# Substitutions in a nanobody designed against a DUF2285 domain

Target, a DUF2285 domain-containing protein from Alphaproteobacteria: MTDYDRQHLKLYARLLDAEADDAPLADIVKILFGIDADAEPERAHKLHAGHLGRAHWMAENGYRNLIAG

Starting nanobody (VHH): QVQLVESGGGLVQAGGSLRLSCTASGRTSSVHVVAWFRQAPGKEREFLATVYWGGGRTYYMDSVKGRFTISRDKGKNTVYLQMDSLKPEDTAVYYCTAHDYGSIDDEYWGQGTQVTVSS

Folding the sequences together gives this model.
Amino acid sequence: MTDYDRQHLKLYARLLDAEADDAPLADIVKILFGIDADAEPERAHKLHAGHLGRAHWMAENGYRNLIAG
Amino acid sequence: QVQLVESGGGLVQAGGSLRLSCTASGRTSSVHVVAWFRQAPGKEREFLATVYWGGGRTYYMDSVKGRFTISRDKGKNTVYLQMDSLKPEDTAVYYCTAHDYGSIDDEYWGQGTQVTVSS
Repeated sequence: MTDYDRQHLKLYARLLDAEADDAPLADIVKILFGIDADAEPERAHKLHAGHLGRAHWMAENGYRNLIAG
Repeated sequence: QVQLVESGGGLVQAGGSLRLSCTASGRTSSVHVVAWFRQAPGKEREFLATVYWGGGRTYYMDSVKGRFTISRDKGKNTVYLQMDSLKPEDTAVYYCTAHDYGSIDDEYWGQGTQVTVSS
């Protein structure tokens, strides 16, 4: 687990909760990254995909209690 | 390392259909999400749709929702983009991309496949 991960545990938890709630991508990136997905769709995709992937990896590699709440 | 190869592009008349394929090879077990983009001449690259490996969840931009369908075949390491009701405005080079589970920034791109929609 990196220093970046320690500073973003809350973000990872919120991404996983939003996925579990089936929240629209546009809402997720607006709320969590401050990005309008219609105006910056590539950036919205990249930030969401990268951070969600990291959140899943952490949950599956022994860090679940830190991010699942 | 993951390599992506797109196929299925070509020339089609307006109103027609095409199915694009994106096949991953190499260290494919770490791929967690695949997306389709396109870029028309003189325009910025446009995100179209994504599919997540773990649950098959999909997301579409409004411009293609209802006309394009993204799907996956995990057994073949392949993602498809079914494109129906094609319009001349859909003319572009289509790219697939992939993200790894463990990396925020690692992104792989295919070389692209040309789709041309004639009137």

The site is mostly helical. In the starting design, CDR1, CDR3 and several framework residues lie along the target stretch from Pro41 to Trp57, while CDR2 reaches toward target Glu19, Asp22 and Leu25. Residues are numbered sequentially along each chain, not by an antibody scheme.

All structures and effects on binding described here are computed, not measured. Each design carries substitutions in the nanobody and is compared with the template, the best design up to that point.

## R57E + I104F

With R57E + I104F, the modelled interface deteriorates. In the template, Arg57 of CDR2 forms a salt bridge with target Asp22, and Ile104 of CDR3 packs against target Tyr4, Gly50, His51 and Arg54. The variant has no reliable pose, so charge repulsion at 57 and crowding at 104 are only possible causes. The starting design remains the template.

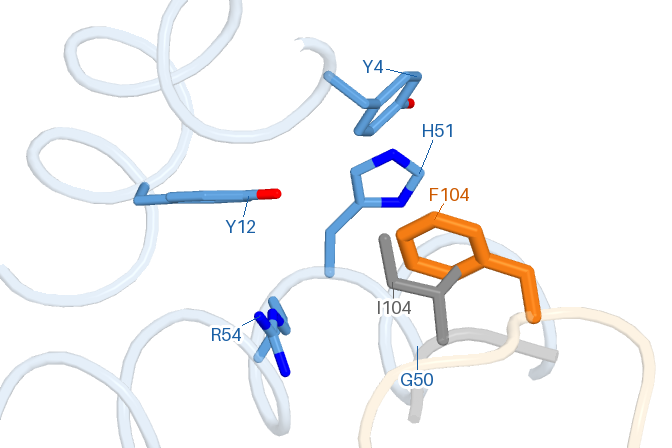
I104F beside target Tyr4, Gly50, His51 and Arg54, with the old side chain gray, the new one orange and target residues blue. Here and below, any dashes link polar atoms that lie close in one sampled model; the text counts only contacts that most of the models share.

## R57S + T97H

R57S + T97H improves the modelled interface greatly. Ser57 gives up the salt bridge but stays against target Asp22, hydrogen-bonding to it through its own backbone. In CDR3, Thr97 only grazes target His45, whereas the longer His97 hydrogen-bonds to it and packs against target Lys46. This comparison cannot divide the credit. The design becomes the template.

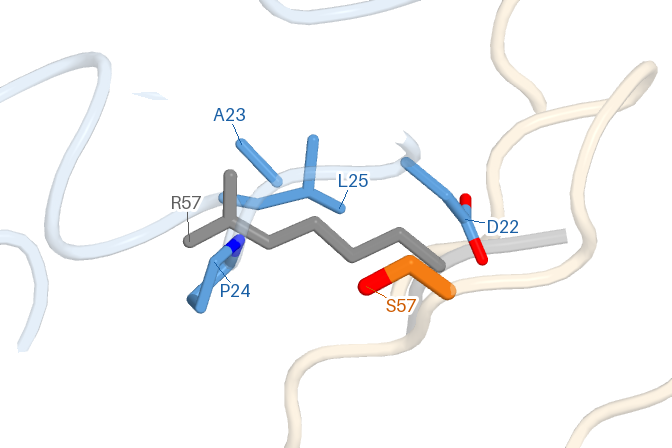
R57S near target Asp22, Ala23, Pro24 and Leu25, with the old binder laid onto the new pose.

## Y59L + H97N + H99V + G102M

The modelled interface deteriorates under Y59L + H97N + H99V + G102M. Leu59 in CDR2 keeps some packing but lacks the tyrosine's hydrogen bonds to target Asp38. In CDR3, Asn97 and Val99 both lose target Lys46, and Met102 packs on target Trp57 in place of a backbone hydrogen bond to target Arg54. The added nonpolar contact apparently fails to offset these losses, and the template is kept.

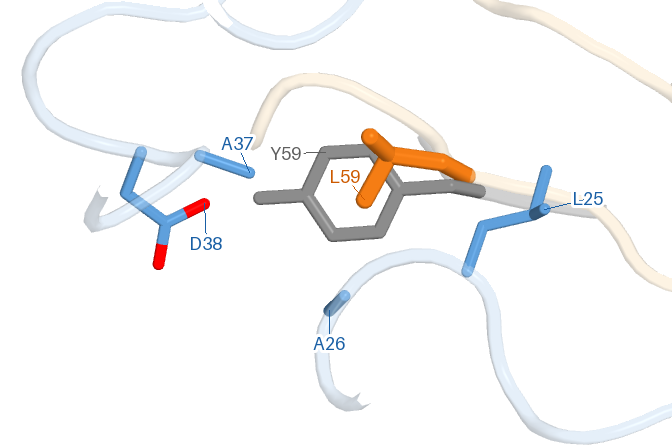
Y59L with target Leu25, Ala26, Ala37 and Asp38.

## T50S + Y52F + T58L + G102R

For T50S + Y52F + T58L + G102R, the modelled interface deteriorates sharply. In CDR2, Phe52 lacks the hydroxyl that bonds to target His48 and no longer packs against target Glu19, Asp22, Leu25 or Ile28. Ser50 also leaves target Leu25, and Leu58 finds no lasting partner. Arg102 loses the backbone bond to target Arg54. The loosening of CDR2 may explain much of the decline, and nothing is carried forward.

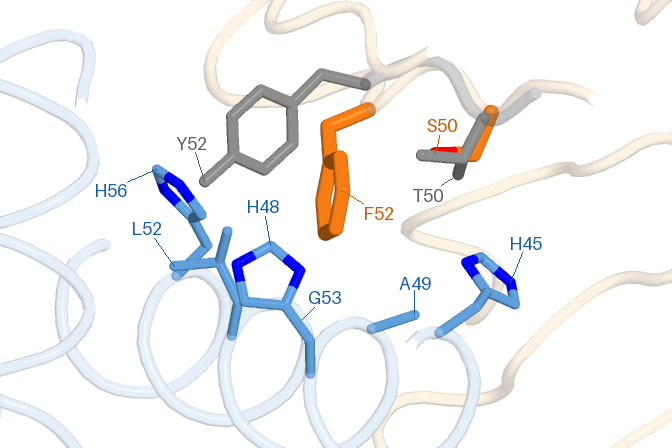
Y52F + T50S near target His45, His48, Ala49 and Leu52, with the old binder laid onto the new pose.

## Y59A + Y101R

Y59A + Y101R causes a large deterioration of the modelled interface. Both template tyrosines combine ring packing with hydrogen bonding: Tyr59 at target Leu25, Ala37 and Asp38, and Tyr101 of CDR3 at target His56, Trp57 and Glu60. They hold opposite ends of the site, which may be why no dependable pose emerges without them. The template stands.

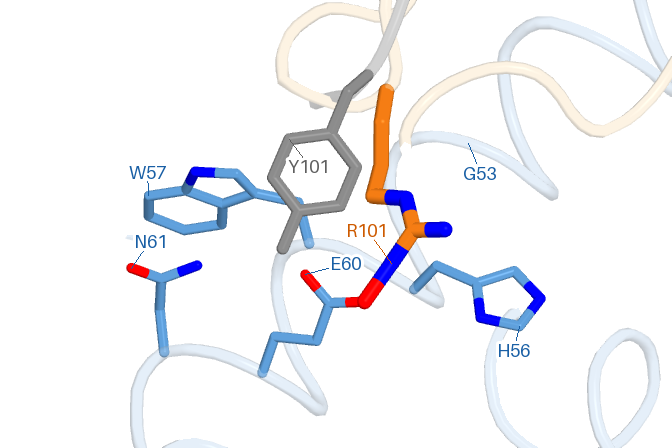
Y101R beside target His56, Trp57 and Glu60.

## G56A + G102F

On introducing G56A + G102F, the modelled interface deteriorates. Ala56 brushes target Asp22 as the glycine does, and Phe102 keeps the backbone bond to target Arg54 without adding packing. Nearby, binder Thr50, Tyr52 and Tyr101 each lose some contact. Replacing glycine restricts the backbone and may shift these loops, so that the cost appears at their neighbours. Neither substitution is retained.

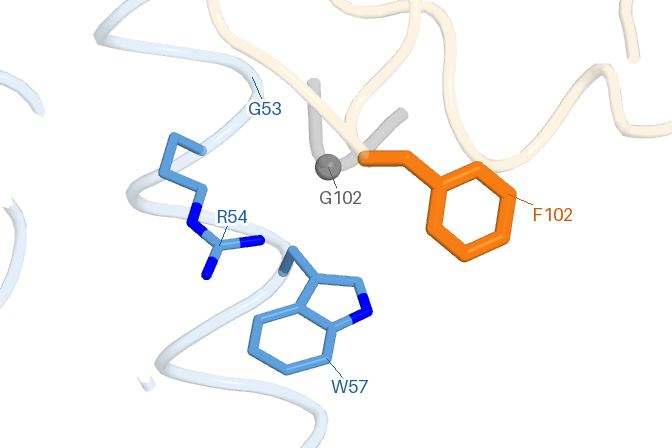
G102F next to target Gly53, Arg54 and Trp57.

## G55A

G55A alone makes the modelled interface deteriorate. This CDR2 position has only marginal target contact before and after, yet binder Tyr52 loses its packing on target Glu19 and Asp22, and Thr50 leaves target Leu25. The effect seems indirect, perhaps through the shape of the loop. Gly55 stays.

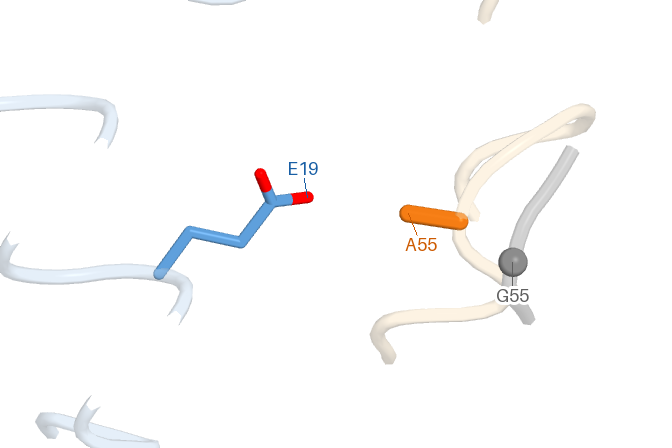
G55A near target Glu19, with the old binder laid onto the new pose.

## Y52R

Y52R improves the modelled interface. The tyrosine packs broadly and hydrogen-bonds to target His48. Arginine touches less of the surface, but forms a salt bridge with target Asp22 and a hydrogen bond to the backbone of target Ala23, while binder Thr50 gains a bond to target His45. A long cationic side chain plausibly suits this acidic patch. The design becomes the template.

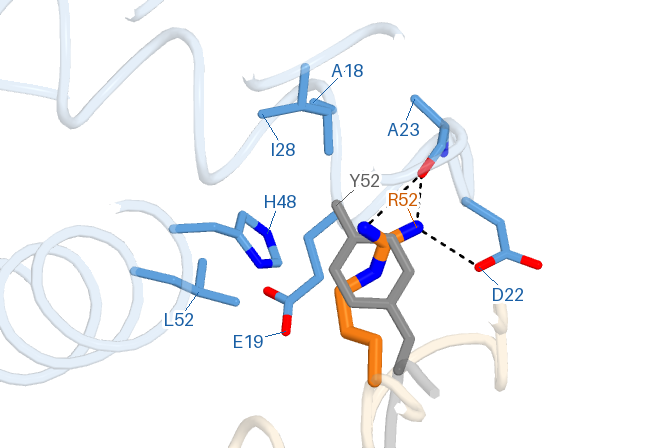
Y52R among target Glu19, Asp22, Ala23, His48 and Leu52.

## R52Y + S57R

The modelled interface deteriorates markedly with R52Y + S57R. Arg57 takes over the bonds to target Asp22 and Ala23, and Tyr52 returns to target His48. However, binder Tyr59 loses its hydrogen bond to the target Asp38 side chain, and His97 its bond to target His45. The same salt bridge made from another position seems to come with poorer seating elsewhere. The template is unchanged.

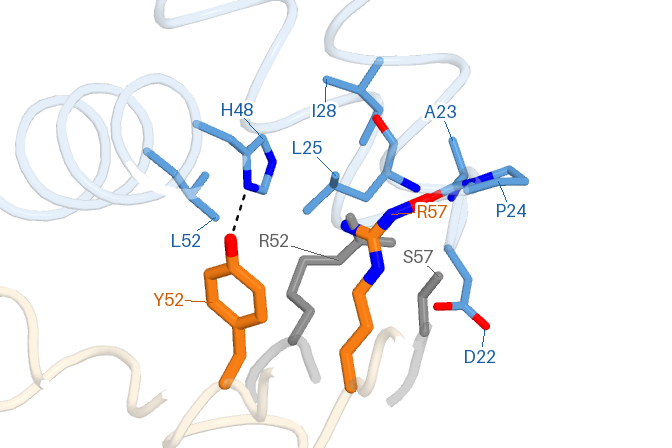
R52Y + S57R with target Asp22, Ala23, His48 and Leu52.

## R52S + S57K

R52S + S57K leads to a steep deterioration of the modelled interface. Lys57 pairs with target Asp22 and reaches target Glu19, but the short Ser52 makes no sustained contact. Binder Tyr59 again loses its bond to the target Asp38 side chain, and binder Asp62 comes close to that like charge. Positive charge near the acidic patch is apparently insufficient by itself, and the pair is dropped.

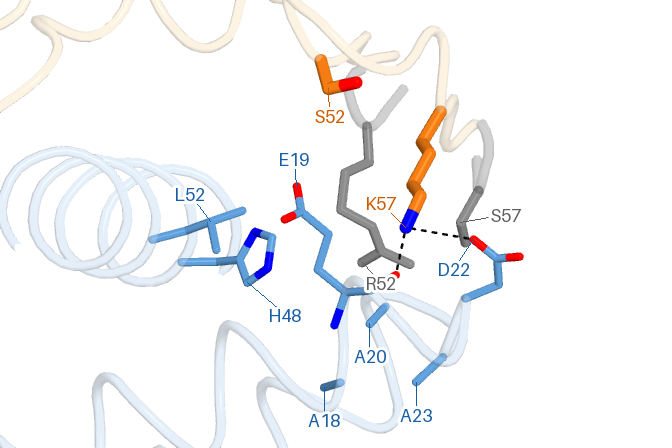
R52S + S57K with target Glu19, Asp22, Ala23 and His48.

## H32P + G54S + D100P + S103P

With H32P + G54S + D100P + S103P, the modelled interface improves. Position 32 in CDR1 shifts its packing from target His56 to Leu52, while Ser54, Pro100 and Pro103 only skim the surface. Between the CDR3 prolines, Gly102 gains a backbone-to-backbone hydrogen bond with target Gly53, and Tyr101 switches its hydrogen bond from target Glu60 to His56. The prolines may steady the loops, although no substitution is isolated. All four enter the template.

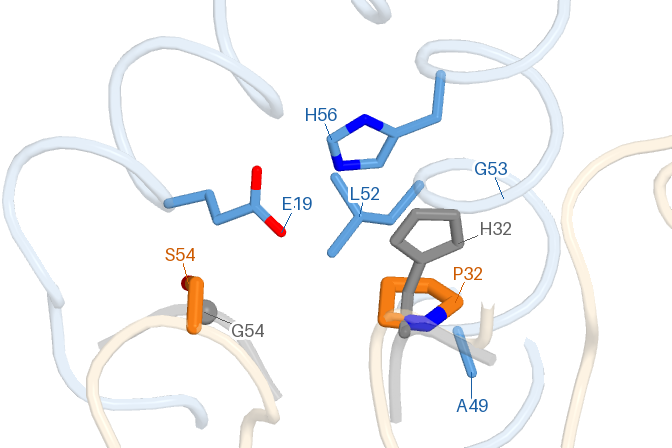
H32P + G54S near target Glu19, Leu52, Gly53 and His56.

## E107Q

E107Q leaves the modelled interface essentially unchanged. The salt bridge from CDR3 to target Lys46 becomes a neutral hydrogen bond, suggesting that a polar partner is enough here. The template keeps Glu107.

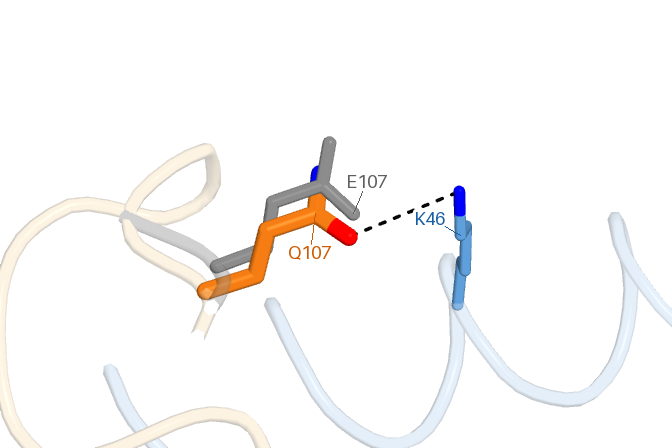
E107Q beside target Lys46.

## A35S + I104T

The modelled interface deteriorates severely under A35S + I104T. Ser35 in CDR1 keeps its packing on target His45 and adds a hydrogen bond. The smaller, more polar Thr104 loses all the isoleucine's packing on target Tyr4, Gly50, His51 and Arg54, and binder Tyr101 lets go of target His56 and Glu60. Loss of a hydrophobic anchor for CDR3 is the likelier cause. The template is retained.

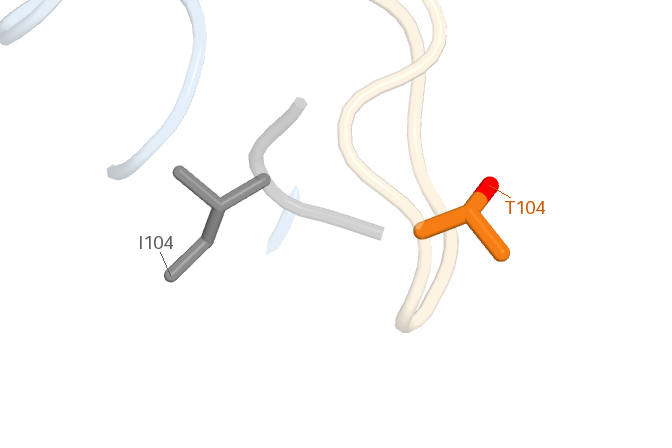
I104T with the old binder laid onto the new pose and no target residue close enough to be drawn.

## S29F + R52Y + S57K + H97T

S29F + R52Y + S57K + H97T makes the modelled interface deteriorate. Position 29 in CDR1 has no stable contact with either side chain. Tyr52 regains target His48 and Leu52, and Lys57 lies against target Asp22 and Pro24, but neither forms a salt bridge. Thr97 loses the hydrogen bond to target His45. The extra CDR2 packing apparently does not compensate, and the design is set aside.

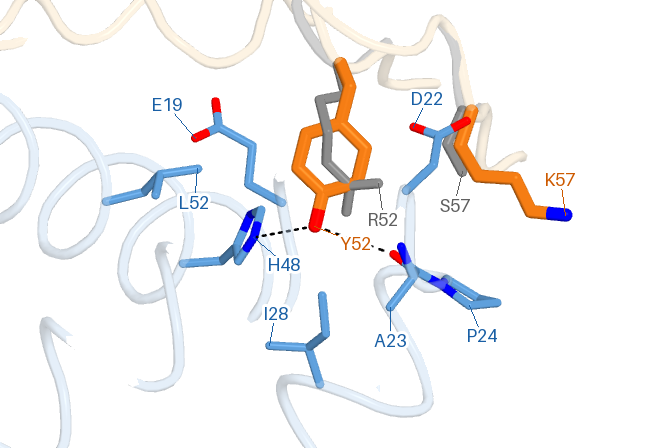
R52Y + S57K with target Glu19, Asp22, Pro24, His48 and Leu52.

## P32D + R52I + Y101L + G102S

For P32D + R52I + Y101L + G102S, the modelled interface deteriorates greatly. Aspartate replaces a proline that packs on target Leu52, isoleucine cannot pair with target Asp22, and leucine lacks the ring and hydroxyl used at target His56, Trp57 and Glu60. The glycine bonded to target Gly53 is also replaced. With no trustworthy pose, these effects cannot be separated. The template stays.

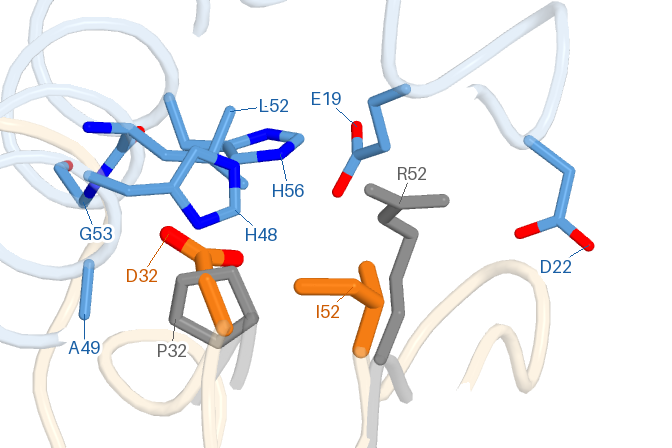
R52I + P32D near target Glu19, Asp22, Leu52 and His56, with the variant laid onto the earlier design's pose.

## H97T

With H97T alone, the modelled interface holds about level. Threonine gives up the hydrogen bond to target His45 and the packing on target Lys46, so these seem dispensable in this template. That hints that R57S contributed more to the gain from R57S + T97H, although the background has since changed. His97 is kept.

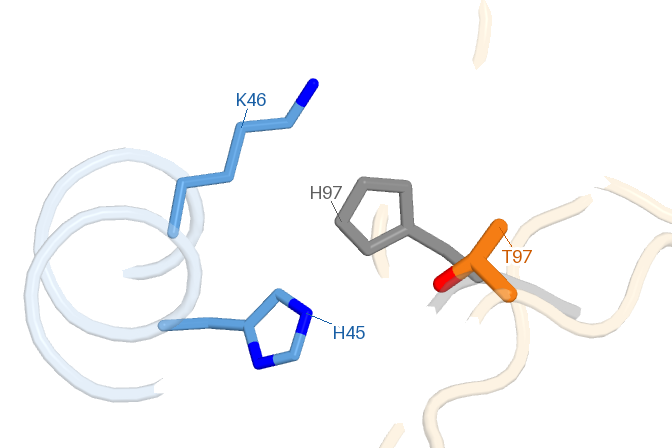
H97T beside target His45 and Lys46.

## Y59K + H99F

Y59K + H99F brings a large deterioration of the modelled interface. Lys59 forms a salt bridge with target Asp38 but loses the packing on target Leu25 and the tyrosine's hydrogen bonds. Phe99 adds contact with target Lys46, while binder Tyr101 and Gly102 lose their bonds to target His56 and Gly53. Either the missing tyrosine or a displaced CDR3 could be responsible. Neither substitution is adopted.

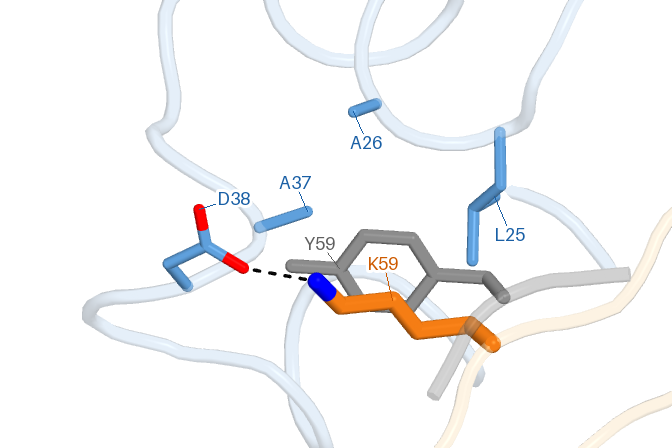
Y59K with target Leu25, Ala26, Ala37 and Asp38.

## R52M + G55R

The modelled interface changes little with R52M + G55R. Met52 loses the salt bridge but packs on target Glu19 and His48. Arg55 lies against target Asp22 and hydrogen-bonds to the backbone of target Ala20, and binder Ser57 gains a bond to target Asp22. These contacts may compensate, so neither Arg52 nor Gly55 appears strictly required. The template is not replaced.

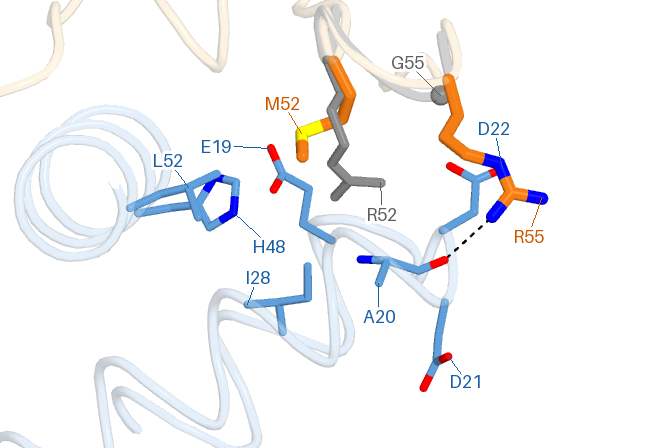
R52M + G55R among target Glu19, Ala20, Asp22 and His48.

## V33S + D106E

V33S + D106E improves the modelled interface. Position 33 in CDR1 only grazes the target before and after, and position 106 in CDR3 has no persistent contact, so their own contacts do not explain the gain. A small rearrangement may contribute: binder Ser54 now hydrogen-bonds to target Glu19, and Arg52 shifts its packing to target His48. Both substitutions are carried forward.

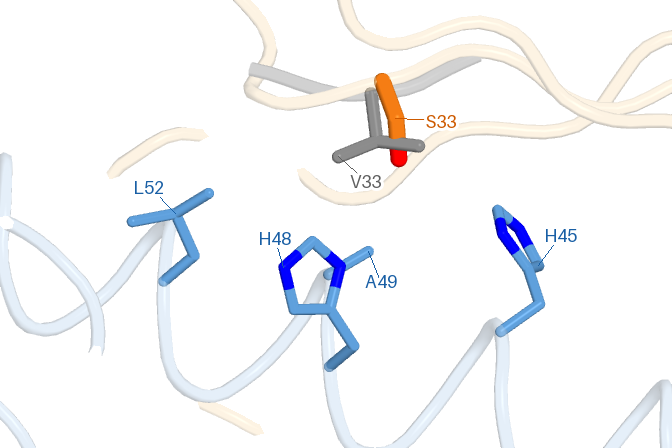
V33S near target His45, His48, Ala49 and Leu52.

## Final design

The best design carries H32P + V33S + Y52R + G54S + R57S + T97H + D100P + S103P + D106E. Its modelled interface is confidently predicted and greatly improved over the start.

Final sequence: QVQLVESGGGLVQAGGSLRLSCTASGRTSSVPSVAWFRQAPGKEREFLATVRWSGGSTYYMDSVKGRFTISRDKGKNTVYLQMDSLKPEDTAVYYCHAHPYGPIDEEYWGQGTQVTVSS

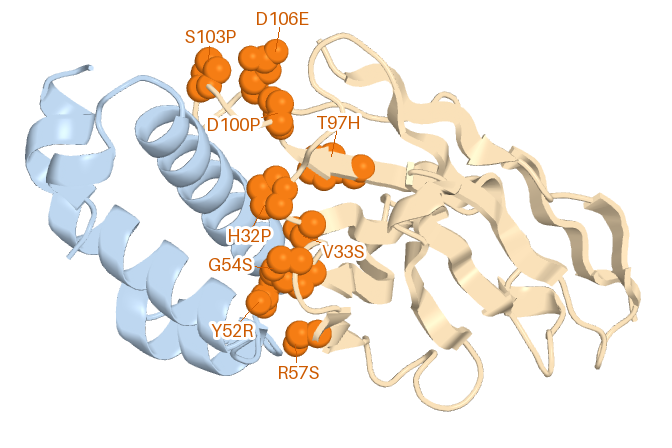
The final complex, with the target pale blue, the binder pale orange and side chains that differ from the start as orange spheres.

## What the predictions favor

At the acidic patch around target Glu19 and Asp22, the predictions favor Arg52 accompanied by small polar residues, Ser54 and Ser57. Met52 with Arg55 is a comparable alternative, whereas designs that move the positive charge to position 57 fare worse.

Three large side chains appear to anchor the binder. Tyr59 supplies a ring and a hydroxyl at target Leu25, Ala37 and Asp38, Tyr101 covers target His56, Trp57 and Glu60, and the aliphatic Ile104 packs against target Tyr4, Gly50, His51 and Arg54. Every design replacing one of them deteriorates, though always alongside other substitutions. The same holds for Gly102, which lies backbone to backbone with target Gly53. Prolines at 32, 100 and 103 are favored as part of a group.

Framework residues Phe37, Phe47 and Met61 pack on the patch formed by target Pro41, Glu42 and His45 but are not varied. Positions 97 and 107 tolerate the polar alternatives threonine and glutamine. The predictions argue against alanine at 55, against shrinking position 52 to serine, and against trading an anchor's packing for an isolated salt bridge.